Q: The target is a histidine-containing phosphotransfer protein from Pentapetalae: MENQKKRQAAYMKRSLLDQGYLDEQFIHLEELQDDANPNFVEEVVKLYYTDSARYVRNIELALENGPYDFARLDNMMYQFKGSSSSIGARRVKRHCSQFQEYCNAKNIEGCRNTFQEVKQEYDTLKTKLETYFQMER

The starting design is a 74-residue minibinder: PSMRLRAMTTRQLRKEIARLKAEIARLHAIIANKKEDSPVRFQAKLQYLQDIFVLEEEIEALEEKLAAGEDDDQ

In silico complex, binder last:
């Protein structure tokens, strides 16, 4: 049973990396886990969930009504991109970058469409990571 | 002298990108070698992750300039 759970968790992590849900930064996160911080990876990922909920809410509100402040939208997405980068959330990061390109182009429809993609990728990643950490227990 | 700061050559861009990548590698090594225990150590780990992100964004910006300059070097 424990060997089977270990194999399942290892397989799922490999799948997340191969499909690009995670990148090598997640491996660096695991390397930081030690006796001083024995749950470091999961703790950082939980902070990411809390921060991401706030970023998503604030960006969504800023996109609802004009006039639009593209510099502010870009800055909020930059912060979300930074949190995503810290855990290796490669797919989320890519969509954050695309959103910032639309901010630079002052293209509000591109921002809105890409923001929906960011939310979808984030929700998918969160579900997969929650499953992964269940296996890791 | 001050005009040099405005126009980096392809060689200067590659050198700066390499320097930033080496700094990222140094930060990873420092974090990996930290000793056990301390709330400061947890916060230091978080700060290193943020510092790496900022360096990666700088590299992306320089790589963008490099790609634009290489198109002009035809």
């Amino acid at each position: 049973m424990e060997n089977q759970k270990k194999r399942q968790a290892a397989y799922m992590k490999r799948s997340l990396l191969d499909q690009g849900y995670l990148d090598e930064q997640f491996i660096h996160l695991e390397e930081l886990q030690d006796d001083a911080n024995p749950n470091f990876v999961e703790e950082v990922v939980k902070l990411y969930y809390t921060d991401s909920a706030r970023y998503v809410r604030n960006i969504e509100l800023a996109l609802e009504n004009g006039p639009y402040d593209f510099a502010r939208l870009d800055n909020m997405m930059y912060q979300f991109k930074g949190s995503s980068s810290s855990i290796g959330a490669r797919r989320v990061k890519r969509h954050c970058s695309q959103f910032q390109e639309y901010c630079n182009a002052k293209n509000i429809e591109g921002c809105r469409n890409t923001f929906q993609e960011v939310k979808q990728e984030y929700d998918t990643l969160k579900t997969k990571l929650e499953t992964y950490f269940q296996m890791e227990r | 002298p001050s005009m040099r700061l405005r126009a980096m050559t392809t060689r200067q861009l590659r050198k700066e990108i390499a320097r930033l990548k080496a700094e990222i590698a140094r930060l990873h090594a420092i974090i990996a070698n930290k000793k056990e225990d301390s709330p400061v150590r947890f916060q230091a780990k978080l700060q290193y992750l943020q510092d790496i992100f900022v360096l990666e964004e700088e590299i992306e910006a320089l790589e963008e300039k490099l790609a634009a300059g290489e198109d002009d070097d035809q």

Where do they meet?

A: Mostly along the binder's third helix. Its F42, K45, L46 and L49 gather around target F40, with K45 also pairing with target D34. Farther along, binder F53 and E57 lie against target Y78 and K81. All structures and effects here are computed predictions, without experimental confirmation. Each step alters the working design, meaning the best binder so far.

Q: What does the replacement Q50→N do?

A: Q50, on helix 3, only grazes target S86. Shortening it is predicted to be strongly deleterious. The variant cannot be placed reliably on the target, which so slight a contact does not explain. Q50 stays.

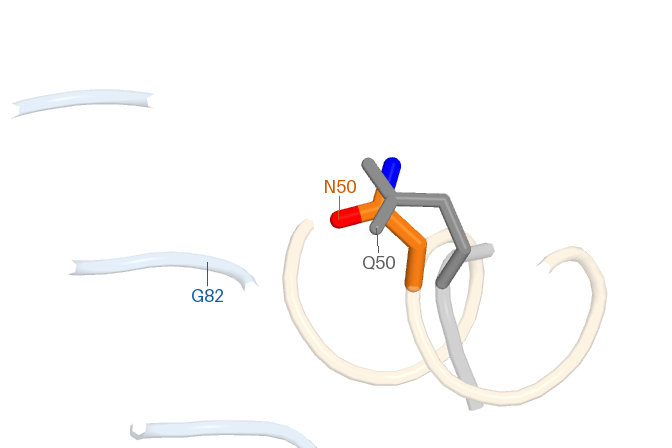
Q50→N is shown near target G82, with the old side chain gray, the new one orange and the target blue. Each close-up shows one of several predicted models, with close polar atoms joined by dashes; the description keeps to bonds found in a majority of the models.

Q: What about H28→L + L49→S + E57→W?

A: Binder H28, on helix 2, rests against the target's own H28. On helix 3, L49 meets target L29, L32 and F40, while E57 touches target Y78 and salt-bridges target K81. The predicted loss is large, leaving no dependable binding arrangement. Serine probably covers the hydrophobic patch poorly, and tryptophan cannot form the salt bridge, but their effects are not separated. None is kept.

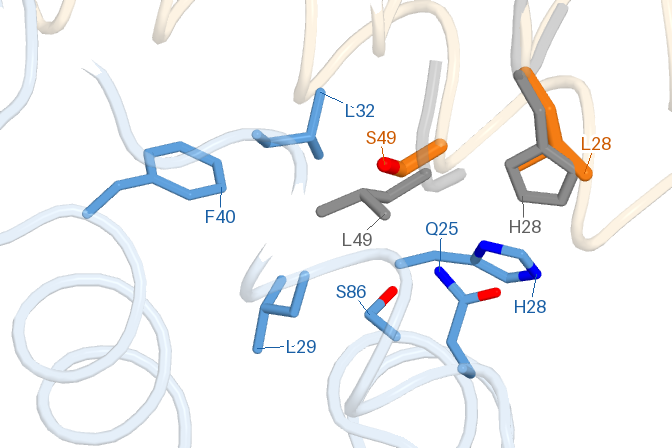
L49→S and H28→L are overlaid on the earlier pose beside target H28, L29, L32 and F40.

Q: And V54→E?

A: V54, on helix 3, brushes target Y78. This replacement is expected to help and enters the working design. Glutamate also just brushes that ring, but binder Y48 gains a hydrogen bond to target H28 and contact with target L32. Some contacts go, including binder E60's salt bridge to target K81. The benefit may come from the helix settling differently.

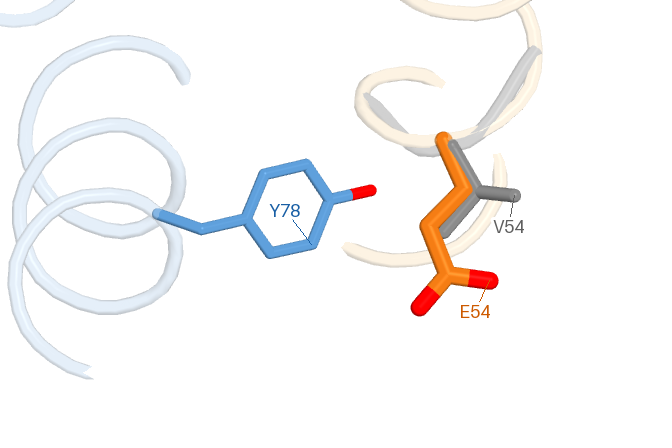
V54→E is shown beside target Y78.

Q: How does I31→V + E56→K + E57→K fare?

A: I31, on helix 2, now lightly touches target L32. On helix 3, E56 has no regular partner, while E57 meets target Y78 and K81. The step is expected to hurt badly and is dropped. No reliable complex emerges. Repulsion between the new lysines and target K81 is plausible, though no replacement is isolated.

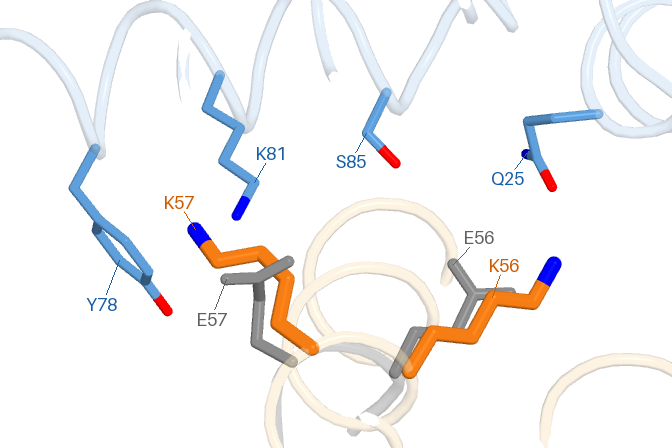
E56→K and E57→K are overlaid on the earlier pose near target Q25, Y78, K81 and S85.

Q: What happens with K35→L?

A: K35, in the loop before helix 3, skims target E31 and D34. The result is a large predicted loss, so lysine remains. Leucine finds no lasting contact, although binder I31 regains its packing against target L32. A positive charge may suit this acidic edge even without a close pairing.

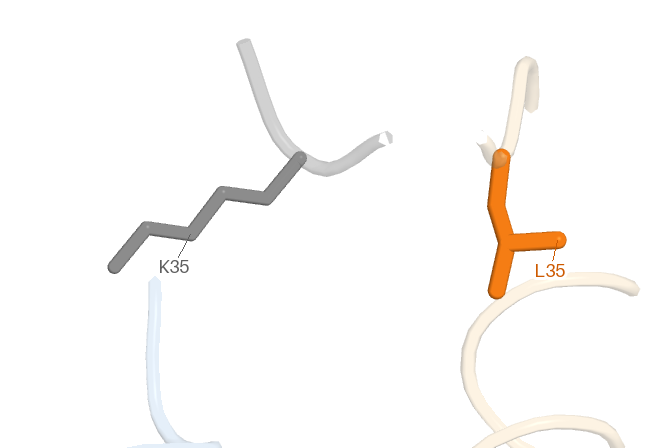
K35→L is shown with the old binder overlaid on the new pose.

Q: And H28→Q + K34→P + E58→T?

A: Binder H28 grazes target H28, while loop residue K34 and helix 3 residue E58 lack steady partners. The combination is predicted to be deleterious and is set aside. Q28 still grazes that histidine and P34 brushes target D34, but binder F42 and K45 lose hold of target N37. That loosening may account for the result.

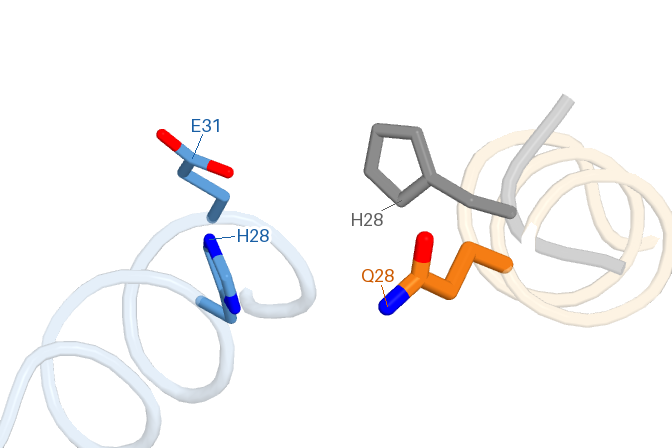
H28→Q is shown with target H28 and E31.

Q: What about L5→Q + K34→P + I52→Q?

A: L5 on helix 1, K34 in the loop and I52 on helix 3 all lack consistent target contacts. Together the replacements bring a predicted gain and are carried forward. Q52 hydrogen-bonds to target Q25, P34 brushes target D34, and Q5 has no steady partner. Binder H28 gains a hydrogen bond to target E31, while binder Y48 loses its bond to target H28. The amide pairing at Q52 is a plausible contributor, but this step cannot assign credit.

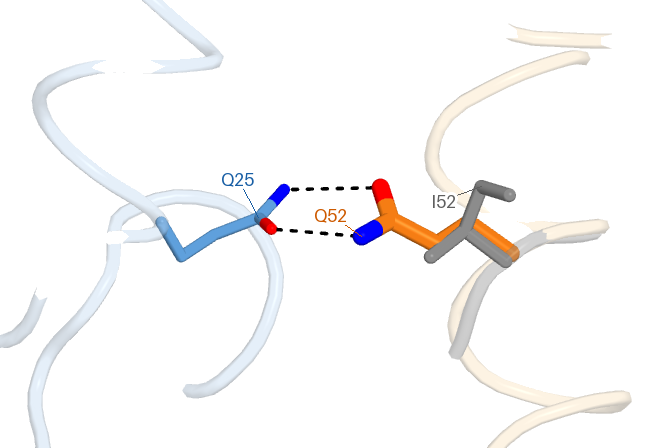
I52→Q is shown beside target Q25.

Q: What does F53→L do?

A: F53, on helix 3, lies across target Y78, K81, G82 and S85. Leucine is expected to hurt severely, and the binder no longer takes a dependable position. The broad ring probably fills the space over the target's glycine in a way a smaller, branched side chain cannot. F53 stays.

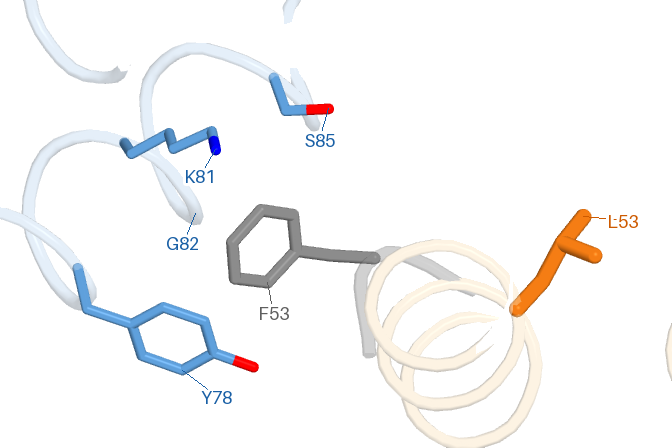
F53→L is overlaid on the earlier pose against target Y78, K81, G82 and S85.

Q: And H28→Q + Q50→N + Q52→I?

A: Binder H28 and Q52 hydrogen-bond to target E31 and Q25 respectively, while Q50 has no regular partner. A large predicted loss rules this out. None of the new side chains holds a contact, and binder K45 lets go of target N37. Lost hydrogen bonds may contribute, as may Q50→N, already unfavorable alone.

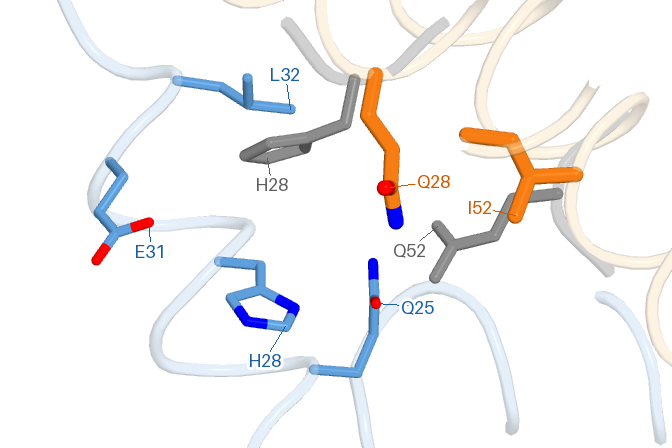
H28→Q and Q52→I are shown with target Q25, H28, E31 and L32.

Q: How about E57→Q?

A: E57 rests against target Y78 and forms a salt bridge with target K81. The replacement is predicted to be neutral, so the working design keeps glutamate. Glutamine preserves the tyrosine contact and hydrogen-bonds to the lysine, suggesting that a polar partner suffices here without a negative charge.

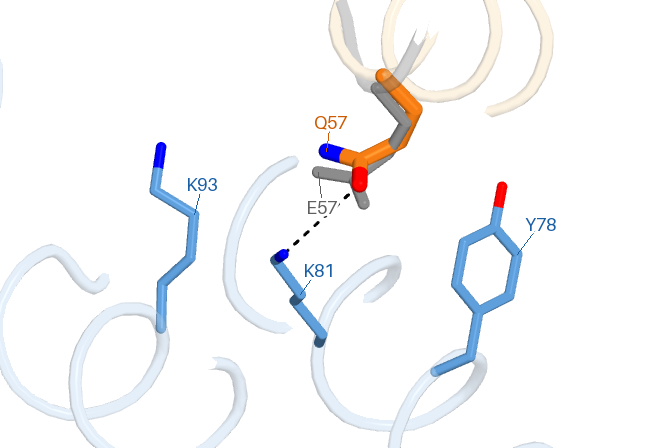
E57→Q is shown with target Y78, K81 and K93.

Q: What comes of K21→E?

A: K21, on helix 2, makes no sustained contact with the target. Reversing its charge is predicted to be strongly beneficial, and E21 joins the working design. It has no steady partner either, but the binder's N-terminus now engages: S2 meets target Y78, and M3 touches target A71 and makes a backbone hydrogen bond to target D74. Binder H28 and I31 give up contacts with target E31 and L32. The added surface may explain the gain, though the contacts do not show how E21 brings it about.

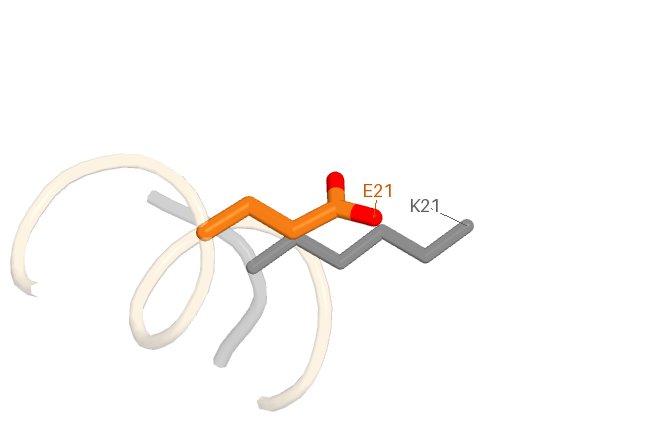
K21→E is shown with the old binder overlaid on the new pose.

Q: And E54→Y?

A: By now E54 both leans on target Y78 and hydrogen-bonds to it. Little change is predicted, and E54 is retained. Tyrosine keeps the packing without the bond, and binder Q52 loses its bond to target Q25. Contact between the rings may compensate.

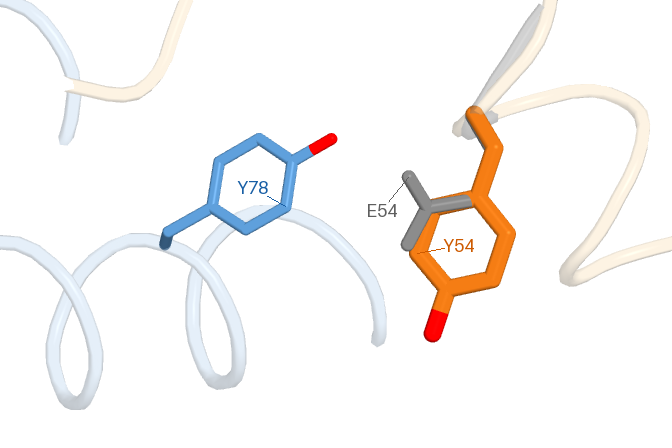
E54→Y is shown beside target Y78.

Q: What does S2→L do?

A: S2, just before helix 1, touches target Y78. Leucine is expected neither to help nor to hurt and is not adopted. It reaches target Q100 and E101, with a backbone hydrogen bond to target D74, and binder P1 gains contacts too. However, binder Q5 and E54 lose hydrogen bonds to target Y78, so this looks like an even trade.

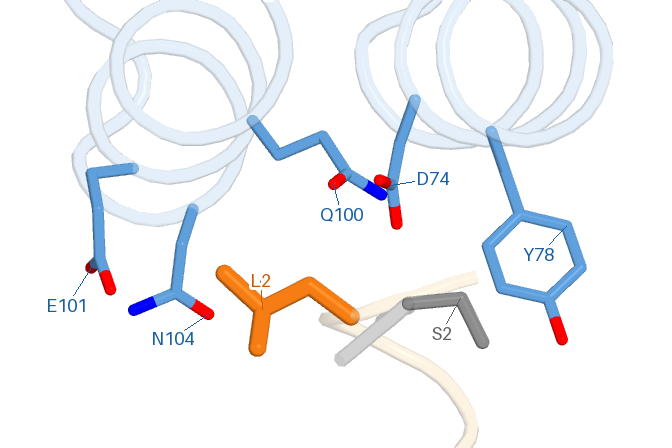
S2→L is shown among target D74, Y78, Q100, E101 and N104.

Q: What about R41→D + Q52→H + E54→L?

A: All sit on helix 3. R41 salt-bridges target D34 and touches target A36, while Q52 and E54 bond to target Q25 and Y78 respectively. The set is predicted to be highly deleterious and is discarded. H52 keeps the bond to target Q25, but D41 merely grazes target N37, L54 has no stable partner, and binder S2 and M3 lose contacts. Placing an acid near target D34 and removing a bond to the tyrosine could both contribute.

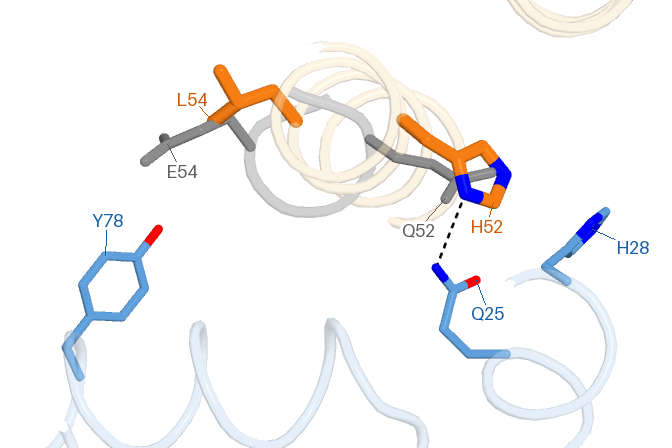
Q52→H and E54→L are shown with target Q25, H28 and Y78.

Q: And Q52→I by itself?

A: Q52 hydrogen-bonds to target Q25. Restoring isoleucine gives a large predicted loss, so glutamine stays. I52 holds no contact, and binder S2 and M3 lose theirs to target Y78 and A71 as helix 2 regains packing. Glutamine may help orient the binder, though that bond alone is unlikely to be the whole reason, since E54→Y loses it at little cost.

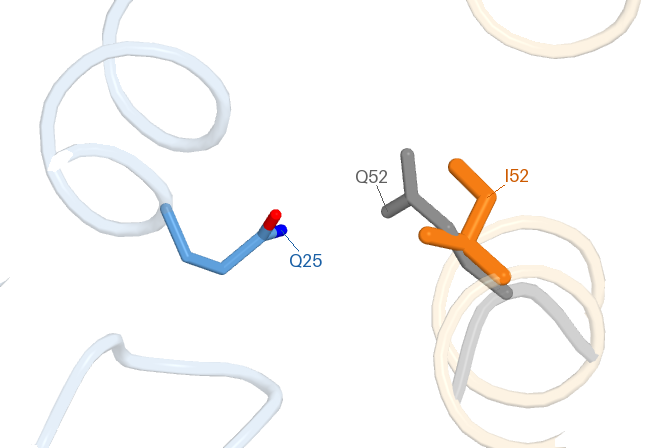
Q52→I is shown beside target Q25.

Q: How does R6→K + F42→I + L46→I fare?

A: R6, on helix 1, salt-bridges target E101. On helix 3, F42 meets target N37, F40 and E43, and L46 meets target F40 and L47. This step is expected to hurt greatly and is not kept. K6 loses the bridge, I42 misses target N37, I46 makes only glancing contacts, and the binder's N-terminus loosens. Isoleucine's branching near the backbone may fit this patch poorly, but the individual effects are unresolved.

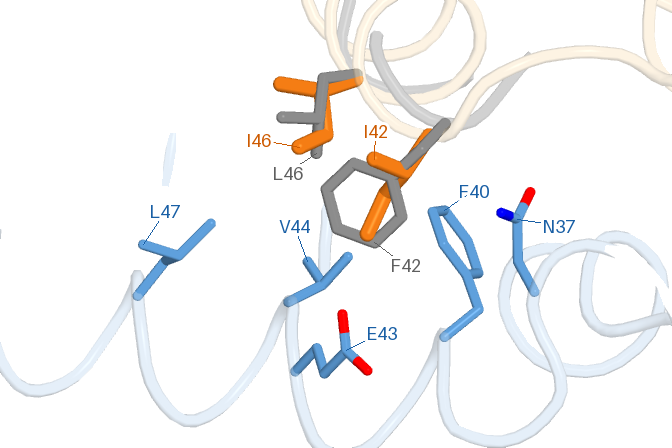
F42→I and L46→I are shown against target N37, F40, E43, V44 and L47.

Q: Which design comes out best overall?

A: The one carrying L5→Q + K21→E + K34→P + I52→Q + V54→E, a large predicted gain over the start with a confidently modelled interface: PSMRQRAMTTRQLRKEIARLEAEIARLHAIIANPKEDSPVRFQAKLQYLQDQFELEEEIEALEEKLAAGEDDDQ

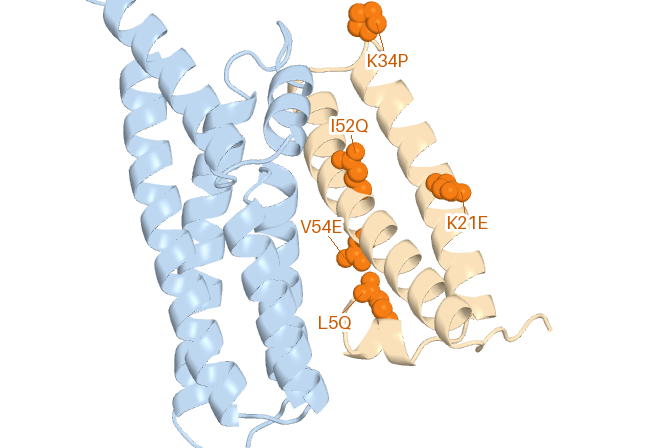
The whole complex is shown with the target pale blue, the binder pale orange and the side chains that differ from the start as orange spheres.

Q: What does this target want from a binder?

A: The predictions favor a helix with a hydrophobic face: binder F42, L46 and L49 around target F40, and an aromatic F53 over target G82. Of these, only F53 is probed alone.

Around that face they favor matched polar groups: binder R41 and K45 near target D34, Q52 opposite target Q25, and glutamate or glutamine at 57 beside target K81. Binder position 54 accepts glutamate or tyrosine against target Y78. They also favor an N-terminus that reaches target A71, D74 and E101, with serine or leucine at binder position 2. Binder E21, K35 and Q50 are preferred despite little direct contact.

The predictions argue against leucine at binder positions 35 and 53, asparagine at 50 and isoleucine at 52. Less certainly, because the evidence comes from combined replacements, they discourage shrinking or reshaping the hydrophobic face and placing like charges beside target D34 or K81.